Engineer: This site asks a binder to satisfy exposed loop backbone, cover aromatic side chains and pair with charges of both signs. The target is a bacterial Pleckstrin homology domain-containing protein from Eubacteriales.

Target sequence: MAKFEKTVNLPLSQTIVRVENAVMNGSATASLEERSEFTVGNARVAIRVYERYSAFGGNRVSMSVTMASAGETTKVVAVTSGGSQAMFFKLNTVGEEKFLDTLRDAL

Starting minibinder, 82 residues: RSERERRLSPFFQEAEPVIRDHLRRHGLTDLLRSFEAFLADPDGFEGIIALADSVFAAAGQNRDFAEALEEIEENLPASMNN

Here is the predicted structure of the unmutated complex.
């Protein structure tokens, strides 16, 4: 598993658009698999789960993006999971890091 | 068709020479036959997810094939028929 965290200086709605554009433009096999949005107190939270194929490790990599905002900034947490069989651990992590890089490079 | 199936179809069509050559050279005859069936009728082919799982599993066993597929995926226009 790999993780990326960053607070961006965008409100939630603009952050969601930036994230989805980055994922879909950065990976031709990516798709949005699940979404959720809710409020806790005065903070709005959006969750997006993306999945792509990664040839390194030979299978699918999932990325769950959680975005939370109470104003002009948004906390972004992205976690990737997936990969091939255990005997190719190093190749598995390459696919997870490449999927995170689509966000890391755009935020 | 799901969003994933819609995005896989143009990827496989763009990657066709690379996939066909690899499957042929390595004697993956059943998988090649399935891939050719997809190419013959991309809109009507059923099982593109299972085809993709098998192709990407083969890529996990061959670094050069894996690198070629990742490069095609990185360069495929995002606007192609999502």

Analyst: All structures and outcomes here are computed predictions, untested by experiment. Binder helix 1 lies against the target's S27–A30 loop and nearby strands, helix 3 covers target Y53, and helix 4 spans that loop and target F56. Each step mutates the reference, meaning the best binder so far.

Engineer: What happens with E3M, R4K, A59D and R63A?

Analyst: They rank far worse, with no reliable binding pose. In the reference, E3 hydrogen-bonds to target L32's backbone, R4 pairs with target E33 and E51, and A59 rests on target A55; R63 is peripheral. Lysine may bridge those acids less well, but no mutation is isolated.

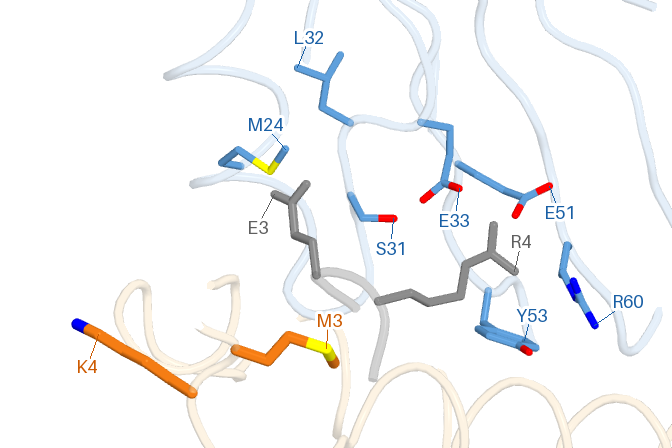
R4K and E3M overlaid on the reference pose near target S31, E33 and E51, with old side chains gray, new ones orange and target residues blue. These views use one predicted model apiece and draw its polar contacts as dashes; the text follows the consensus of the predictions, so the two can differ.

Engineer: And E3N, R7Y, G60L and E70Q?

Analyst: These are expected to hurt badly, and placement becomes uncertain. Binder R7 normally hydrogen-bonds to the backbone of target M24, S27, A28 and A30, while E70 pairs with target R52. Tyrosine lacks arginine's array of donors and glutamine lacks the charge, so either could contribute.

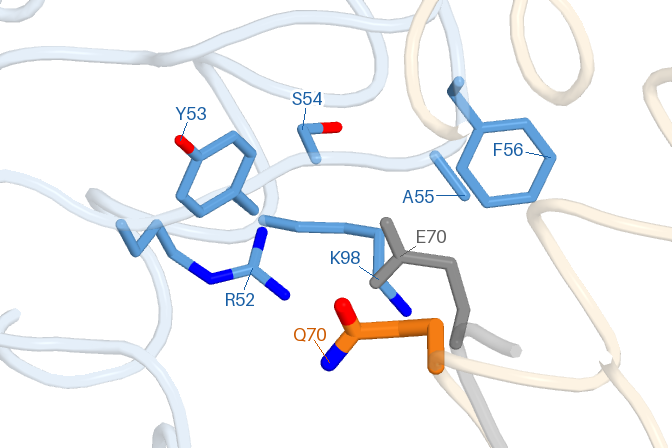
E70Q on the reference pose, beside target R52, S54 and A55.

Engineer: How about R4Y with E74D?

Analyst: Binding is predicted to weaken greatly, with no dependable pose. Tyrosine cannot replace R4's salt bridges, and the shorter aspartate may not reach target K98, E74's partner.

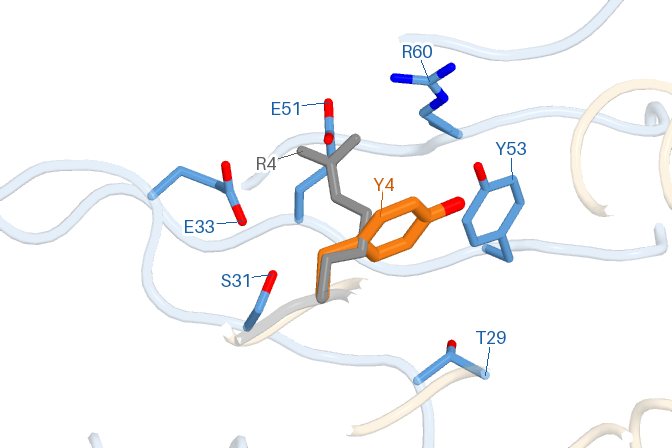
R4Y on the reference pose, near target E33 and E51.

Engineer: What do E3L and I49V do?

Analyst: They rank much worse, leaving the pose unresolved. Reference E3 meets target S31 and L32, while I49 only grazes target Y53 and R60. Such modest contacts do not readily explain so large a drop.

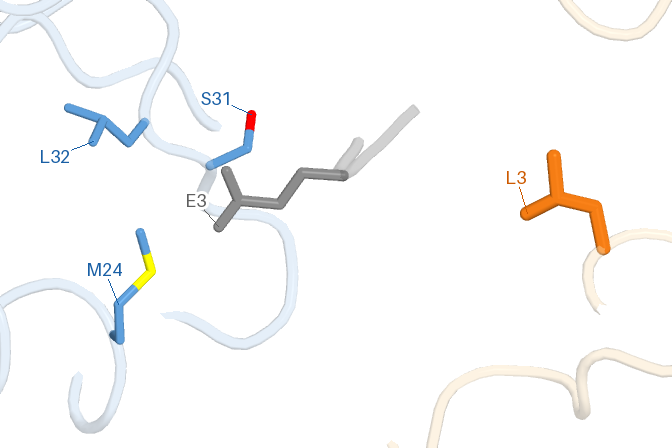
E3L on the reference pose, by target M24, S31 and L32.

Engineer: Suppose the step is R7M and E67V?

Analyst: That is predicted to be very harmful, and no clear pose emerges. Methionine cannot donate R7's hydrogen bonds to the target loop, a plausible cause, though valine also replaces a glutamate lying against target F56.

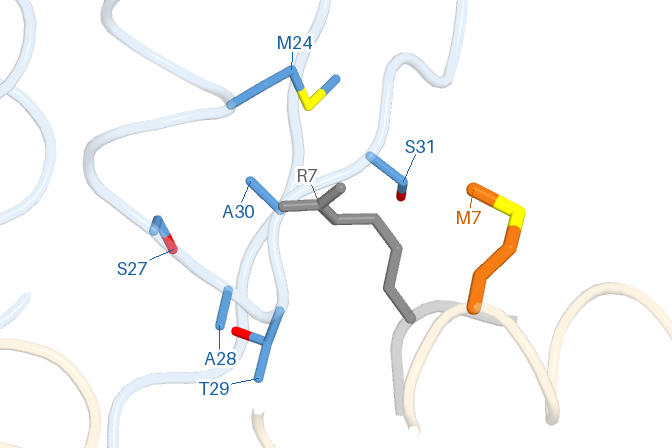
R7M on the reference pose, with target M24, S27, A28 and A30.

Engineer: What about E3T, R7G, E67L and E70D?

Analyst: The set ranks far worse and cannot be placed reliably. Glycine removes R7's loop-binding side chain, and aspartate shortens the acid that reaches target R52, S54 and A55. Both may matter.

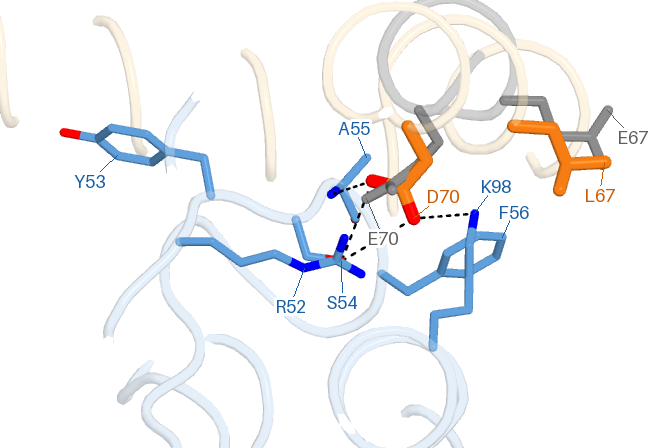
E70D and E67L near target R52, A55 and F56.

Engineer: How do P10L and R24E fare?

Analyst: They are expected to help, and both enter the reference. Neither helix 1 position contacts the target steadily, before or after. Replacing proline may regularize the helix, though its effect is not isolated. Elsewhere, R4 gains contact with target S31, F11 with target A28, and G60 forms a backbone hydrogen bond with target A55. E3 loses its contacts, and binder F56 leaves target S54.

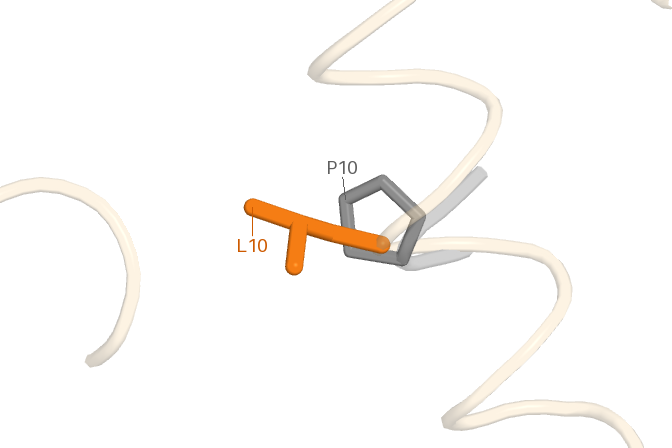
P10L, with no target residue close enough to draw.

Engineer: And I49R, A68S, E73D and P77G?

Analyst: This step ranks better and becomes the reference. D73 keeps the salt bridge to target R52 and hydrogen bonds to target S27 and the A28–T29 backbone, while giving up packing against T29. G77 only brushes the loop that proline pressed against, and A78 gains a backbone hydrogen bond with target N25. R49 skims target Y53, and position 68 still has no steady contact. The smaller residues may let helix 4 settle against the loop.

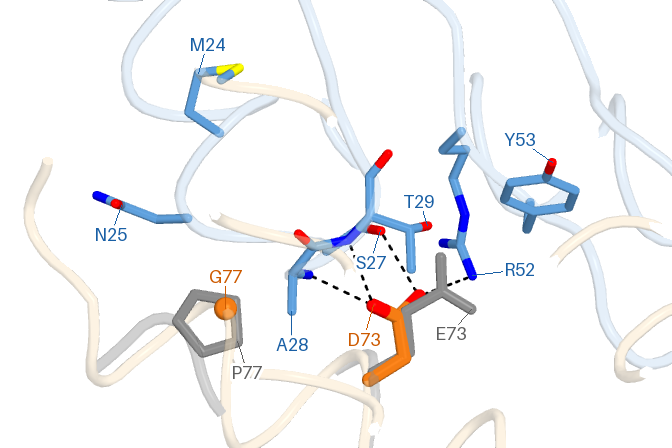
E73D and P77G beside target N25, S27, A28 and R52.

Engineer: What follows from L8Q and E70P?

Analyst: Much weaker binding is predicted, without a trustworthy pose. Glutamine puts a polar group where L8 meets target T29 and Y53. Proline removes an acid that now pairs with target R52 and K98, and may distort helix 4.

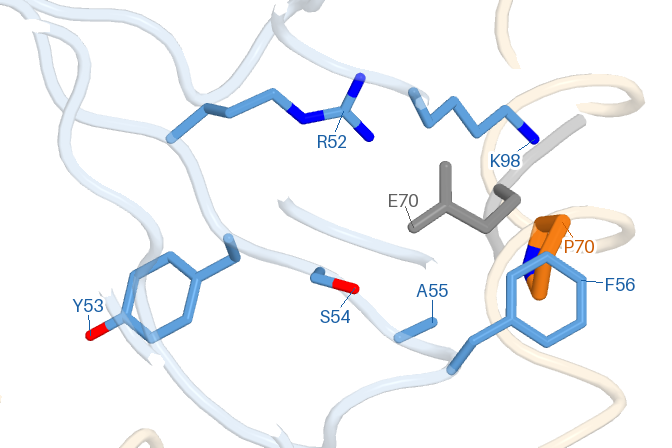
E70P on the reference pose, near target R52 and K98.

Engineer: Consider R4G, L8Q, Q61E and E70N.

Analyst: Together they are expected to hurt severely, and the pose is uncertain. R4 and E70 lose their charges and L8 its hydrophobic character, probably undermining several contacts at once. Q61 only grazes target M87 and F88 in the reference.

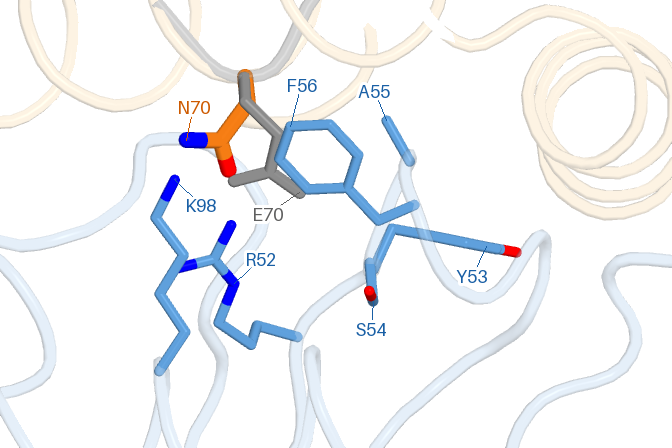
E70N on the reference pose, by target R52, A55 and K98.

Engineer: What about R7E with E70R?

Analyst: The pair ranks far worse, with no convincing placement. Glutamate at 7 would face target backbone oxygens that need donors, and arginine at 70 would face the positive target R52 and K98. Both reversals are probably repulsive.

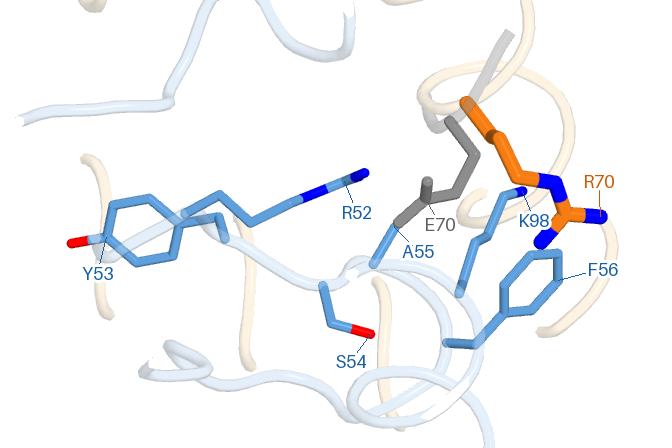
E70R on the reference pose, with target R52 and K98.

Engineer: How do F11I, A59F, A66V and E74S compare?

Analyst: They are predicted to be very harmful, leaving no reliable pose. Both reference alanines sit against target A55, so larger residues may crowd it. The step also alters F11, which covers target A28 and T29, and removes the acid at 74 facing target K98.

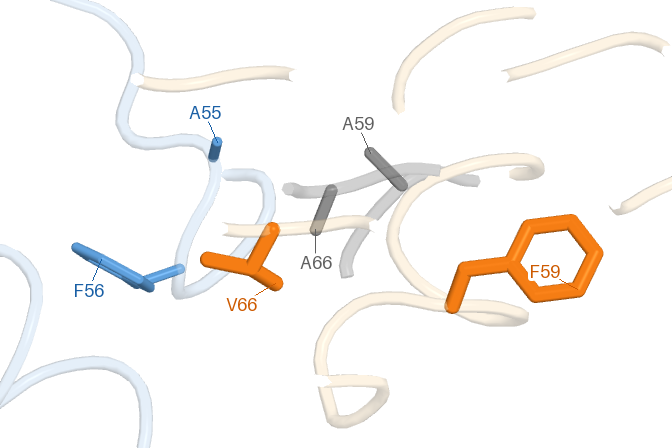
A66V and A59F beside target A55 and F56.

Engineer: And R7P, L8Q, E67R and E70D?

Analyst: These rank much worse, and the binder adopts a different pose. P7 loses the loop hydrogen bonds, and Q8 moves to target F56 and F88. D70 still pairs with target R52, but R67 sits near the like-charged target K98. The new contacts apparently cannot replace the old.

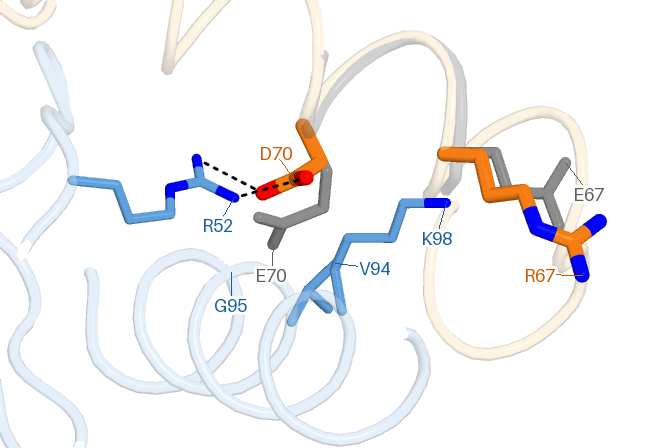
E70D and E67R near target R52 and K98, with the old binder overlaid on the new pose.

Engineer: What do R7W and Q61Y give?

Analyst: They are predicted to weaken binding sharply. Tryptophan merely brushes target A28, and Y61 makes no lasting contact. The pose shifts, taking binder F11 off target A28 and T29, and binder F56 off T29. Losing arginine's hydrogen bonds seems the likelier cause.

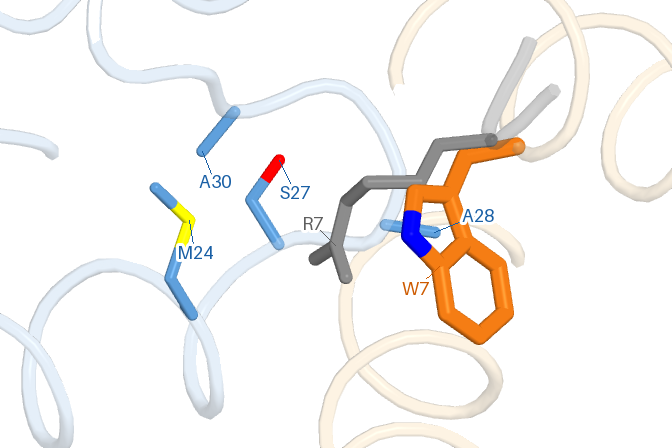
R7W with target M24, S27, A28 and A30.

Engineer: Suppose F56H comes with A78L?

Analyst: That is expected to hurt greatly, and the pose is unresolved. Binder F56 lies across target T29, Y53 and A55, which the smaller, more polar histidine may cover poorly. A78 binds target N25 through its backbone, so leucine's role is unclear.

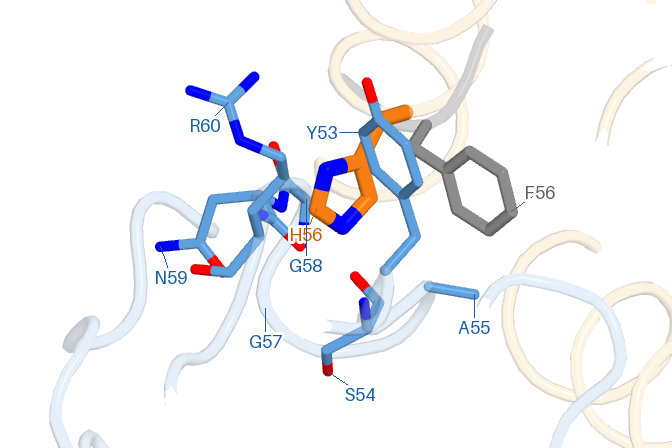
F56H on the reference pose, near target Y53 and A55.

Engineer: What of R49E, E67S, E70L and D73T?

Analyst: They rank far worse, with no dependable placement. E70 and D73 both pair with target R52 in the reference, so neutral replacements probably leave it without a binder countercharge. Serine also offers target F56 less surface.

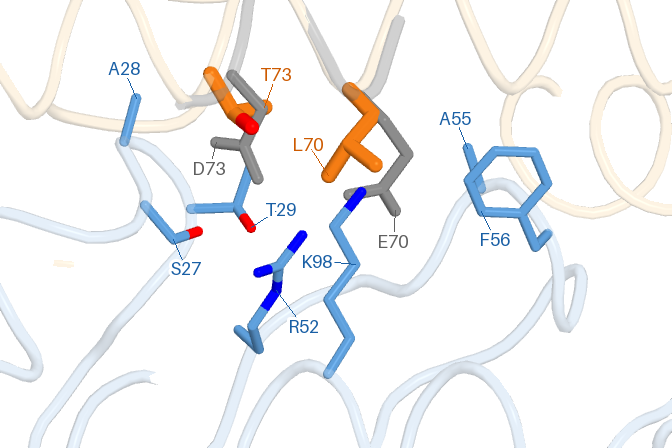
E70L and D73T on the reference pose, by target S27, R52 and K98.

Engineer: How about G60M and D73F?

Analyst: Predicted binding is far weaker, and the pose uncertain. Phenylalanine cannot supply D73's side-chain hydrogen bonds or salt bridge. Methionine may also hinder G60's close backbone approach to target A55.

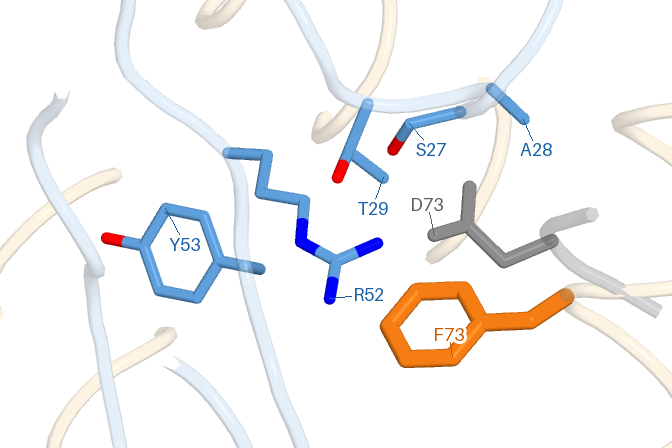
D73F beside target S27, T29 and R52.

Engineer: And E3F, L8V, A57Y and A78Y?

Analyst: This step ranks much worse. F3 gains contact with target M24 and S31, and Y57 a backbone hydrogen bond with target G58, while V8 and Y78 keep their partners. However, R7 stops packing against target M24, and the hydrogen bonds from D53 to target Y53 and G60 to target A55 disappear. Those losses may outweigh the gains.

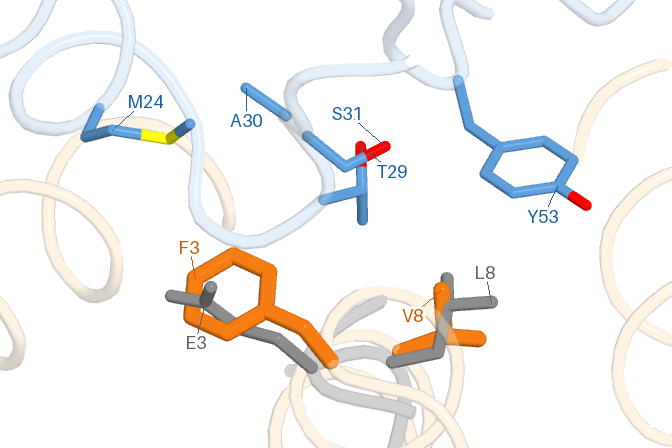
L8V and E3F near target M24, T29, S31 and Y53.

Engineer: Which design is best overall?

Analyst: The one carrying P10L, R24E, I49R, A68S, E73D and P77G. It ranks far better than the start, with a confidently predicted interface.

Final sequence: RSERERRLSLFFQEAEPVIRDHLERHGLTDLLRSFEAFLADPDGFEGIRALADSVFAAAGQNRDFAESLEEIDENLGASMNN

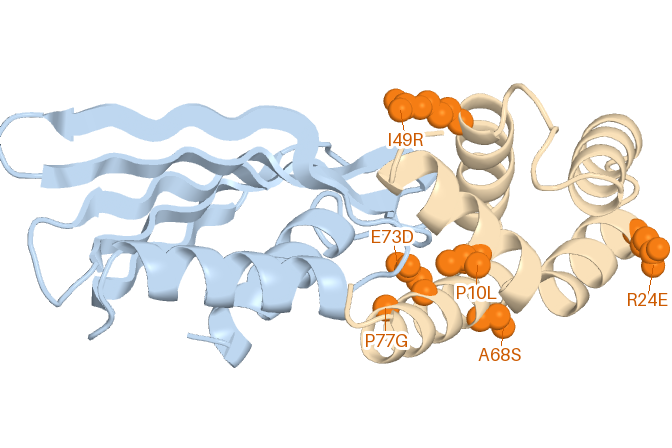
The final complex, with the target pale blue, the binder pale orange and mutated side chains as orange spheres.

Engineer: What does this target want from a binder?

Analyst: Every step combines mutations, so individual preferences are inferred. The predictions favor arginine at binder position 7 for the target's loop backbone, and at 4 for target E33 and E51. They favor acids opposite the target's basic residues: E70 for R52 and K98, D73 for R52 and the loop, and E74 for K98. D53, never varied, pairs with target R60.

Hydrophobic binder L8, F11 and F56 cover the patch around target T29 and Y53, while small residues at 59, 60 and 66 accommodate target A55. The predictions disfavor replacing R7, neutralizing or reversing the paired charges, making the hydrophobic patch polar, and adding bulk where the binder approaches the target's loops closely.